# A nanobody against a bacterial cupin domain

## The starting interface

Let's begin with the starting design, a nanobody of 126 residues, and how it sits on its target, a bacterial cupin domain-containing protein. Every structure and outcome here is computed, and none has been confirmed by experiment.

The target: MQDSFIKLTDFDKSAIYLTDYSGFSEWERHPAGDELVHVIEGETTLVLLNDGIESKNKLLSGEFLVVPQGVWHRFESPKGLKVLTITPPPTEHSIIKPG

The starting nanobody: QVQLQESGGGLVQAGGSLRLSCAASGSLSRIRSAGWYRQAPGKEREFVAGIDERGRTDYADSVKGRFTISRDNAKNTVYLQMNSLKPEDTAVYYCAVFEKPPDDDDYDHPLRYKYWGQGTQVTVSS

Predicted complex (target, then binder):
Amino acid sequence: MQDSFIKLTDFDKSAIYLTDYSGFSEWERHPAGDELVHVIEGETTLVLLNDGIESKNKLLSGEFLVVPQGVWHRFESPKGLKVLTITPPPTEHSIIKPG
Amino acid sequence: QVQLQESGGGLVQAGGSLRLSCAASGSLSRIRSAGWYRQAPGKEREFVAGIDERGRTDYADSVKGRFTISRDNAKNTVYLQMNSLKPEDTAVYYCAVFEKPPDDDDYDHPLRYKYWGQGTQVTVSS
């Protein structure tokens, strides 16, 4: 299975993406700034990691959440997700839970 | 185009063992990291095990000590050795592979360069 991905435009020091996605992401973080995560269709559980403690944030269609700069997070979207993100490069990835 | 094929599932008695395989084929440049996930009936999909590019591993608490993830880069294949199986391990098991992108700028996007298999059923009878 393959998801789709579109960079819509640059935006200040970030880029705006529109992504069709299903499944679990790796842990990710953006050390250069905050990320906007805006669910267009479907749903996700966005798991944020603070000092080793997971915070699970269910996002339904039309909802958004800001991932703070440097905070590790993971998308859990087994039922599918179309998401708009504003993401500052670079992105760090880890399959291994940080911390 | 990348294709993942899981195999090795089936029916096994409690206390038994199974070895799952996930073979990647097609235009995959390189496996950076990989993971196994599972979904039991009526439950959400959950992380089981992961292995990174350097061979470091991580496991869900429920399988730690019983399951071992490994990889064979020459065969583009990821394995999950499952020992001491319990009825609560019954689920569809999914492989995910995370590719090393050809351009570092492509690495900046979350949720990109990942592939999923169709799943393989594991059933553990008491």

Residues are numbered sequentially along each chain, with no antibody numbering scheme.

The binder's CDR3 lies across the target's strands, with L111 against the target's T19, Y21 and F75. Binder framework residues Y37, R45 and W116 gather around the target's F24. From CDR1, R32 and S33 make polar contacts with the target's E26, while CDR2 meets the target's I96 and K97. Every swap that follows is in the binder.

## The strand face and the far end of the target chain

In trial 1, the binder with R56E and L111I should bind less avidly than the starting design. R56 rests on the target's I96, which the glutamate only grazes. Isoleucine at 111 keeps the target's T19 and Y21 and picks up D3 and F5, but lets go of F75. Branching nearer the backbone may suit this aromatic patch less well, though either swap could be responsible.

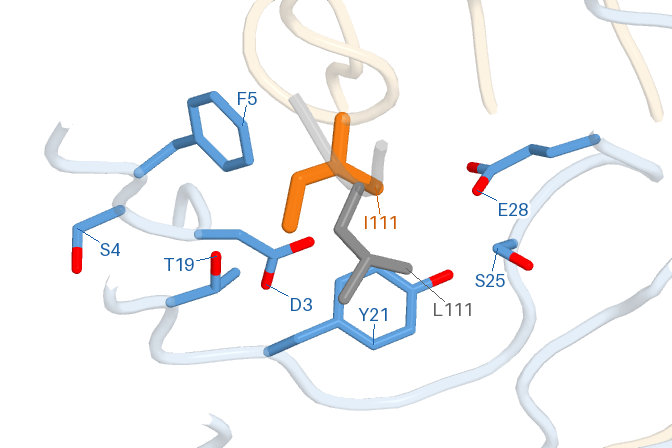
L111I beside the target's F5, T19 and Y21, with the old side chain gray, the new one orange and target residues blue. Throughout, dashed lines are the polar contacts of just the one model drawn; the text counts only contacts that most of the models share.

Once G50A and Y115E are introduced in trial 2, the predicted binding weakens. Position 115 has no lasting target contact either way. The new methyl group at 50 settles against the target's I95, but the binder's F47 loses that residue, and its D58 loses a hydrogen bond to the target's K97 backbone. Filling this space may simply displace the neighbours.

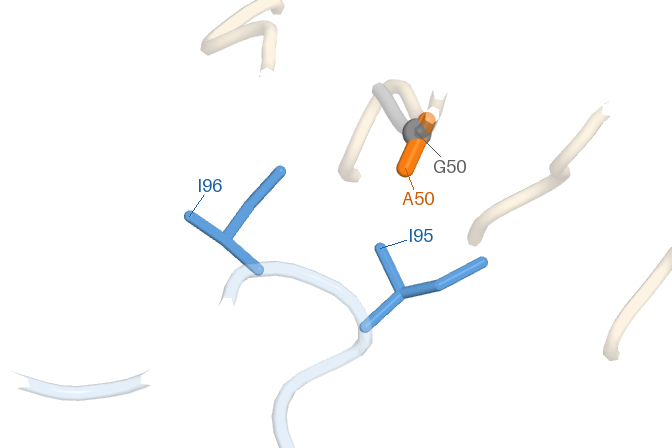
G50A with the target's I95 and I96.

## CDR3 and its partners in the other loops

Trial 3 tries R32S and D108S, and the computed verdict is essentially no change. Serine at 32 gives up the salt bridge to the target's E26, but the binder's R112 now forms one, which may compensate. Position 108 trades packing on the target's P89 and P90 for hydrogen bonds to Y17. We stay with the starting design.

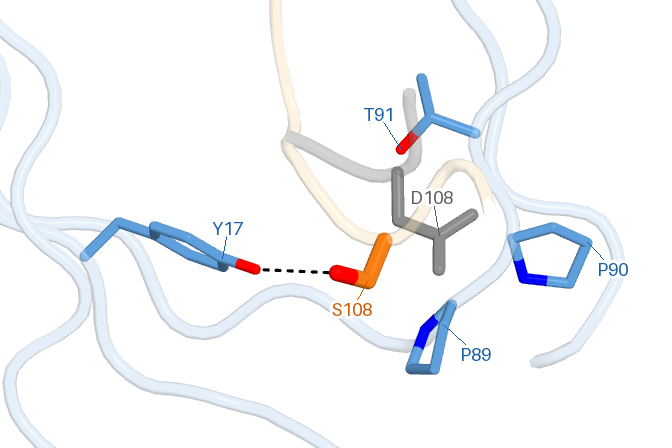
D108S among the target's Y17, P89, P90 and T91.

The mutant in trial 4, with D58P, F98A and D108M, is expected to bind far less avidly. No reliable pose emerges, so we can only reason from the old contacts. The binder's F98 lies against the target's S25, E26 and I95, a surface that alanine is too small to cover. Proline at 58 removes a hydrogen-bonding side chain and constrains the backbone. We cannot separate these effects from the methionine's.

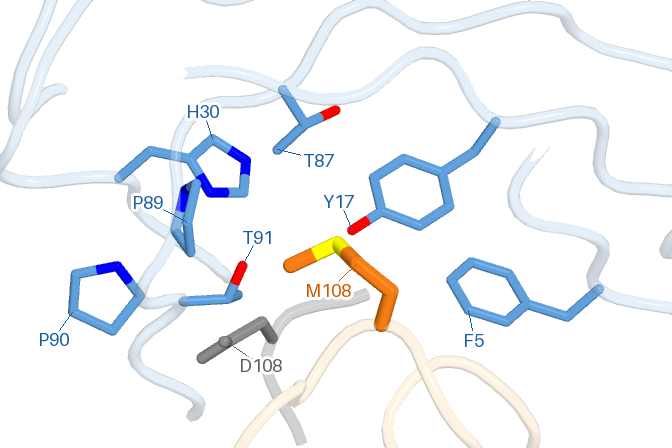
D108M near the target's Y17, P89, P90 and T91.

With G50K and F98P in trial 5, predicted binding deteriorates sharply, and the binder cannot be placed with confidence. Lysine puts a long, charged chain where glycine only brushes the target's hydrophobic I95, while proline removes the aromatic ring that covers the same residue. Either could plausibly disrupt the site.

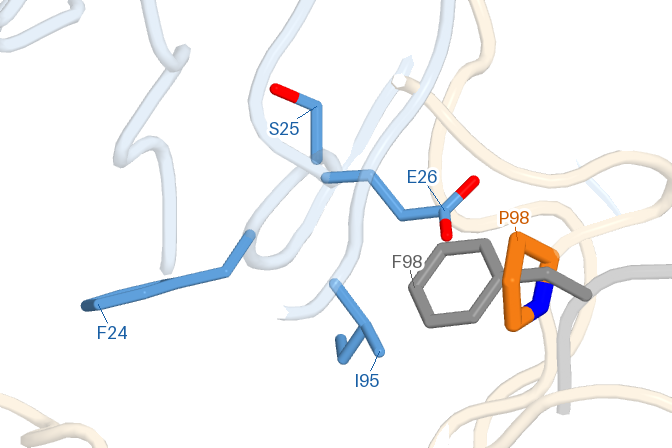
F98P laid onto the earlier design's pose, with the target's F24, S25, E26 and I95.

In trial 6, the expected effect of D108E and L111F on affinity is detrimental. Phenylalanine keeps leucine's target partners, T19, Y21 and F75. The longer acid at 108 leaves the target's P89 and P90 and just skims F5 and T91, and the binder's Y107 stops packing on the target's H93. The visible losses cluster around 108, although that does not clear the larger ring.

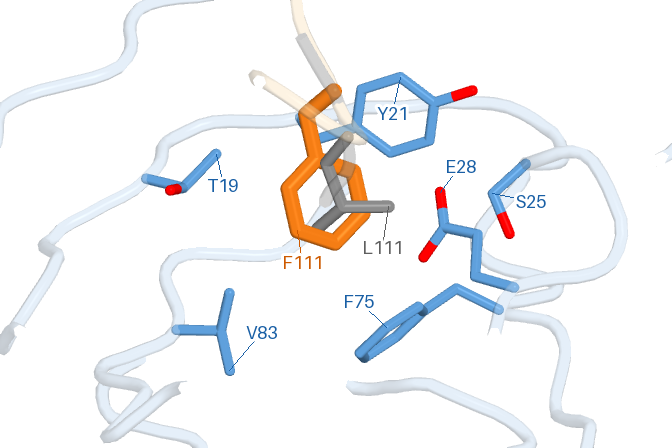
L111F against the target's T19, Y21 and F75.

Trial 7's binder, with R32K, S33T and P110L, should bind much less avidly than the best design so far, and it has no dependable pose. The first two swaps look conservative, yet both alter side chains that engage the target's E26, where geometry may matter. P110 scarcely reaches the target's T87, but its ring could be holding CDR3 in shape.

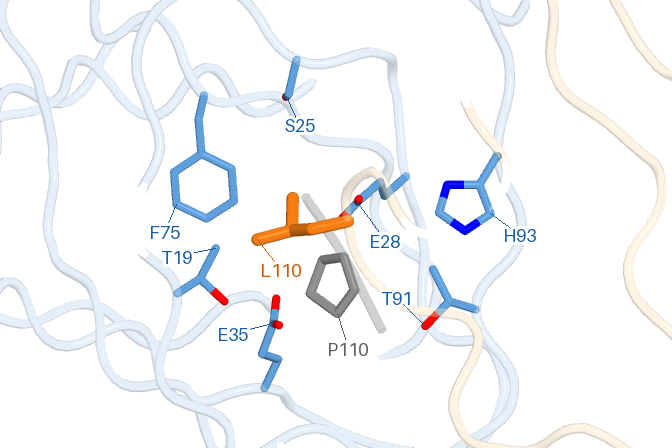
P110L with the target's T19, E28, T91 and H93.

## CDR2 and CDR3 along the target's loops

Once D52L and D58V are introduced in trial 8, we have a far weaker predicted binder, with no trustworthy placement. Both aspartates lie against the target's I96, so hydrophobic replacements might seem natural. But valine cannot reproduce D58's side-chain hydrogen bonding, and the link to the target's K97 backbone may be lost. A hydrophobic neighbour is not reason enough to remove a polar group.

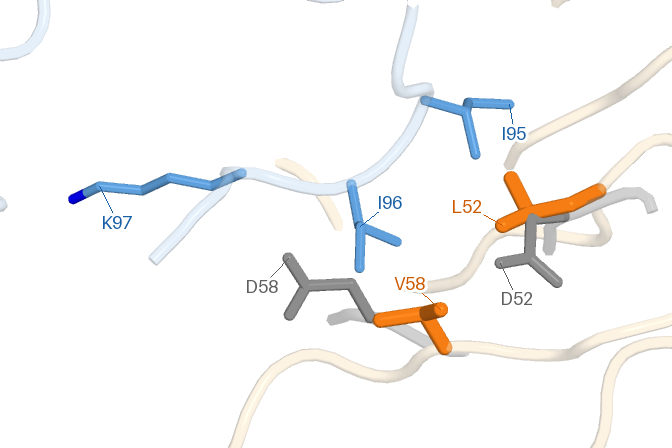
D52L and D58V beside the target's I95, I96 and K97.

Trial 9 pairs R56P with D108E, and the computed verdict is unfavourable. Proline keeps little of arginine's contact with the target's I96. This time E108 holds the target's P89 and bonds through its backbone to T91, while the binder's K114 and W116 gain hydrogen bonds to the target's S22 backbone. Those gains do not explain a decline; the loosened hold on I96 might.

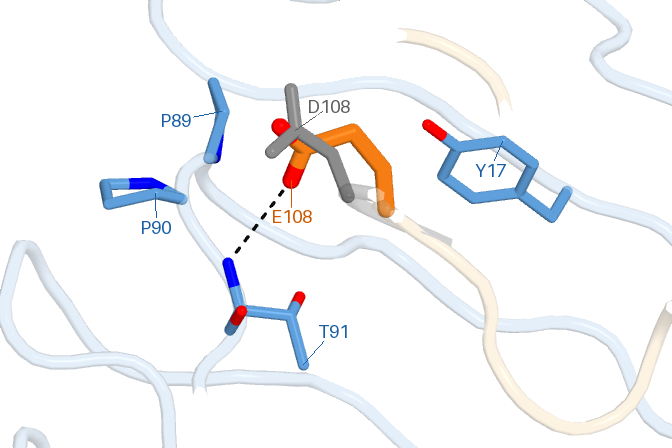
D108E near the target's Y17, P89, P90 and T91.

The G50I and Y107E mutant of trial 10 is predicted to bind far less avidly. Glutamate at 107 abandons the target's H93, which the tyrosine holds by packing and a backbone hydrogen bond. Isoleucine at 50 reaches the target's I95 and, as with alanine, the binder's F47 comes away. The binder's R32 and S33 also lose their bonds to the target's E26. R112 steps in there, apparently without making up the difference.

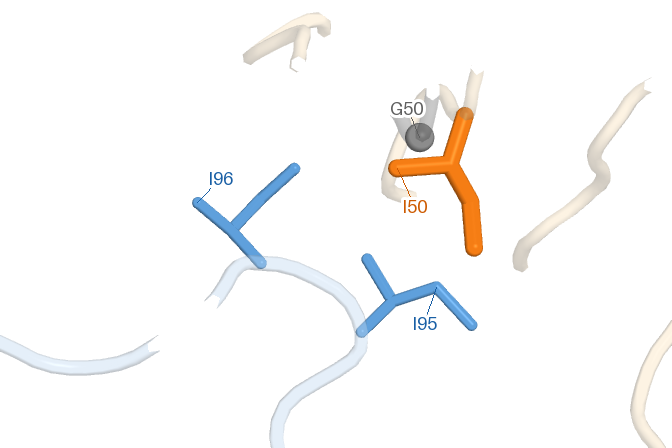
G50I with the target's I95 and I96.

## The second half of CDR3

With D108V, H109G and Y113Q in trial 11, predicted binding improves. Valine keeps the packing on the target's P89 and P90 and adds backbone hydrogen bonding to T91. Glycine gives up histidine's contacts with the target's F5 and Y17, but its backbone bonds to T91 and H93. The binder's R112 replaces Y107 against that histidine, and position 113 makes no steady contact before or after.

Shedding a charge beside the prolines and a bulky side chain next door may let the loop lie closer, though no single swap can claim the credit. All three carry forward in the best design so far.

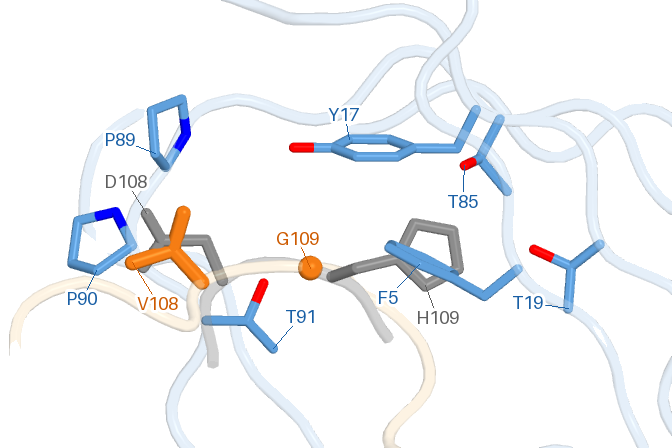
D108V and H109G among the target's F5, Y17, P89, P90 and T91.

In trial 12, the expected effect of V108Q and K114Y is a loss of affinity. Glutamine still lies on the target's prolines, but loses valine's backbone-to-backbone bond with T91. K114, in the best design so far, forms a salt bridge with the target's D3, packs on Y21 and bonds to the S22 backbone. Tyrosine exchanges those polar links for packing on F24, keeping Y21. Its bulk, or the polar amide at 108, may fit poorly.

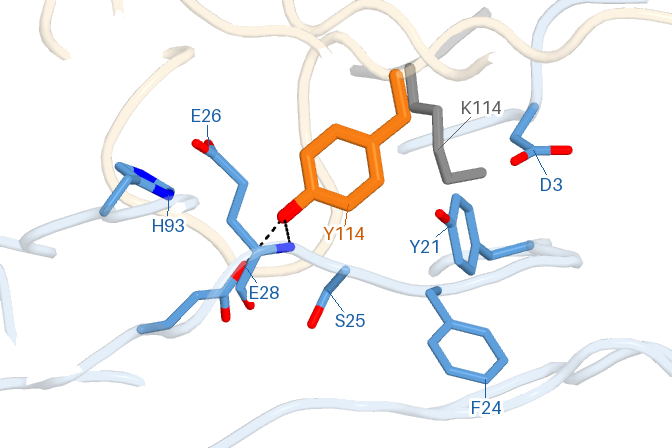
K114Y with the target's D3, Y21 and F24.

Trial 13's binder, with V108Y and K114S, should bind more avidly than the best design so far. Tyrosine packs on the target's P89, as aromatic rings often do on proline, and keeps a backbone bond to T91. Serine both touches and hydrogen-bonds to the target's Y21. Nearby, the binder's Y107 gains the target's Y17, P110 shifts from F5 to T85, and L111 gains F5.

Notice that the D3 salt bridge and the backbone-to-backbone bond disappear here too, so their loss alone is unlikely to explain the previous trial. A better seating of the whole loop is the likelier reason for this gain. Both swaps carry forward.

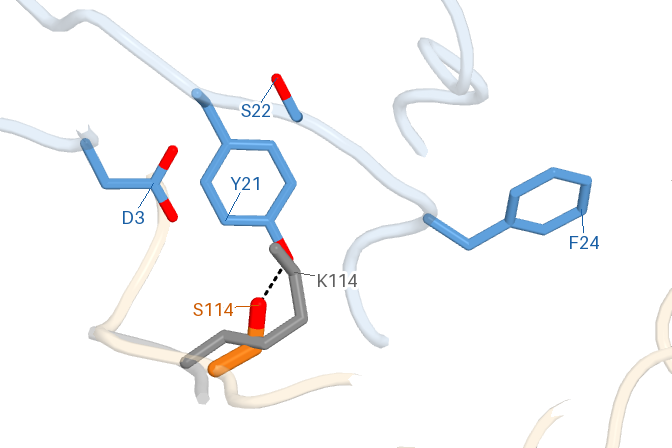
K114S with the target's D3, Y21, S22 and F24.

## Around the target's E26 and I95

Once S33Y and F98H are introduced in trial 14, predicted binding falls steeply and no convincing pose remains. The binder's S33 and F98 both touch the target's E26 and I95. Tyrosine probably crowds a spot where a small hydroxyl fits, and histidine offers a smaller, more polar ring to the isoleucine.

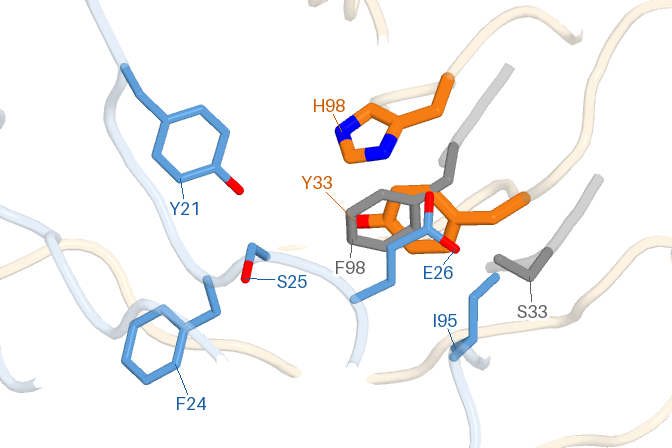
S33Y and F98H near the target's F24, S25, E26 and I95.

Trial 15 combines T57M, D58L and F98Y, and the computed verdict is strongly detrimental, with the pose again uncertain. T57 hardly contacts the target's I96. Leucine at 58 removes the carboxylate near the target's K97, and tyrosine adds a hydroxyl to a ring already in contact with S25, E26 and I95. We cannot tell which change costs most.

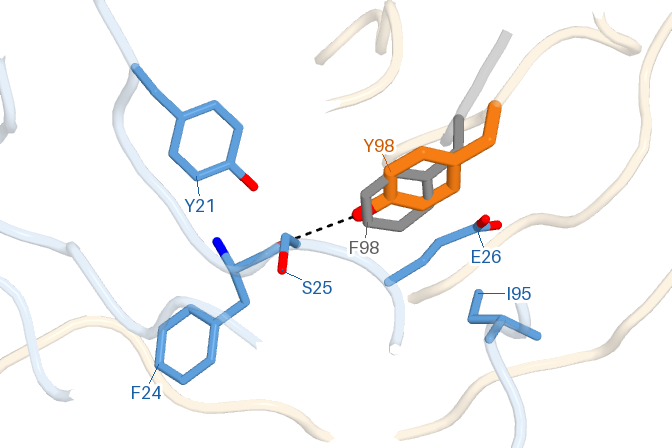
F98Y with the target's F24, S25, E26 and I95.

The mutant in trial 16, with D52N, L111F and R112D, is expected to bind much less avidly. Asparagine makes firmer contact with the target's I96. Phenylalanine adds the target's S25 but loses the backbone bond to E28. D112 keeps contact with the target's H93 and even hydrogen-bonds to it, yet brings a negative charge close to E26. Repulsion is a plausible cause, alongside the binder's P110 and S114 losing their packing on the target's Y17 and Y21, respectively.

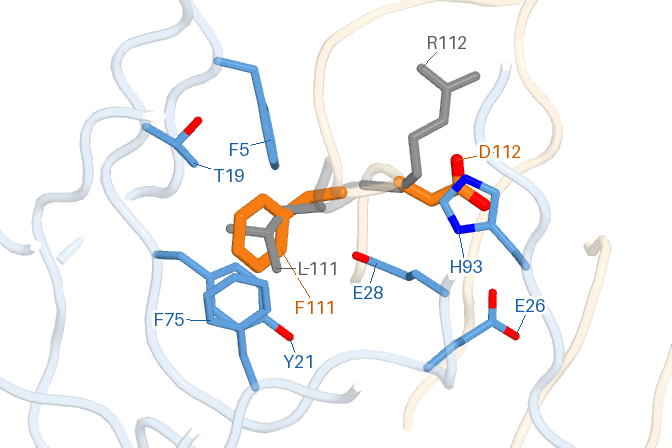
L111F and R112D among the target's T19, Y21, E26, F75 and H93.

With G50A and F98W in trial 17, predicted binding deteriorates. Tryptophan keeps phenylalanine's target partners, S25, E26 and I95. Alanine again meets I95 as the binder's F47 loses it, and the binder's Y107 leaves the target's F5 and Y17. The recurring loss at F47 suggests crowding from position 50, though the larger ring may contribute.

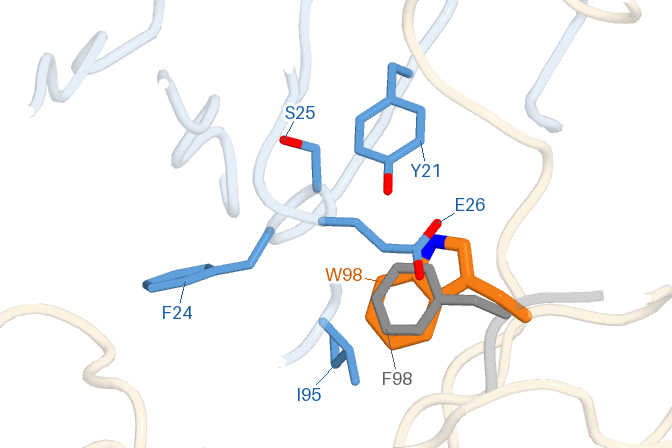
F98W against the target's S25, E26 and I95.

## What this target wants

The best design overall comes from trial 13. It differs from the start by D108Y, H109G, Y113Q and K114S, has a confidently modelled interface, and is predicted to bind far better.

Its sequence: QVQLQESGGGLVQAGGSLRLSCAASGSLSRIRSAGWYRQAPGKEREFVAGIDERGRTDYADSVKGRFTISRDNAKNTVYLQMNSLKPEDTAVYYCAVFEKPPDDDDYYGPLRQSYWGQGTQVTVSS

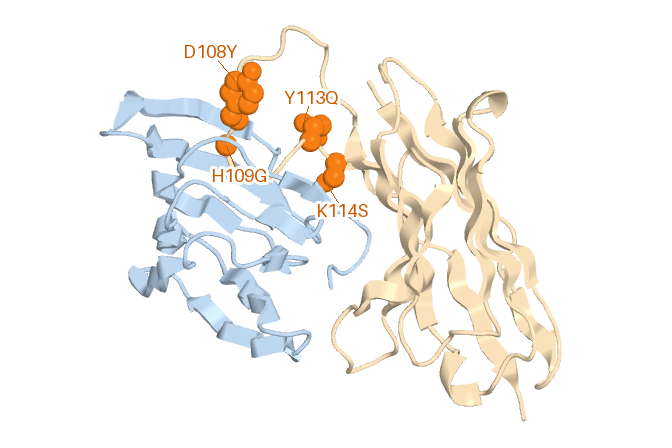
The whole final complex, with the target pale blue, the binder pale orange and the side chains that differ from the start as orange spheres.

The predictions favor a CDR3 that lies closely along the target's strands. On the binder, that means tyrosine at 107 against the target's F5 and Y17, tyrosine or valine at 108 against P89, and glycine at 109 with its backbone bonded to T91. It means proline at 110, leucine at 111 among the target's F5, T19, Y21 and F75, glutamine at 113 beside F5, and a small hydroxyl at 114 for Y21.

Elsewhere, they favor keeping the binder's F98 and S33 on the target's E26 and I95, an arginine within reach of E26, and D58 by the K97 backbone. The binder's Y37, R45 and W116 surround the target's F24 at both start and finish, but are never varied.

They disfavor any side chain at binder position 50, replacements for F98, hydrophobic residues at 58, glutamate at 108, and an acid at 112 near the target's E26. Because the swaps always come in groups, these preferences are inferences, firmest where the same pattern recurs.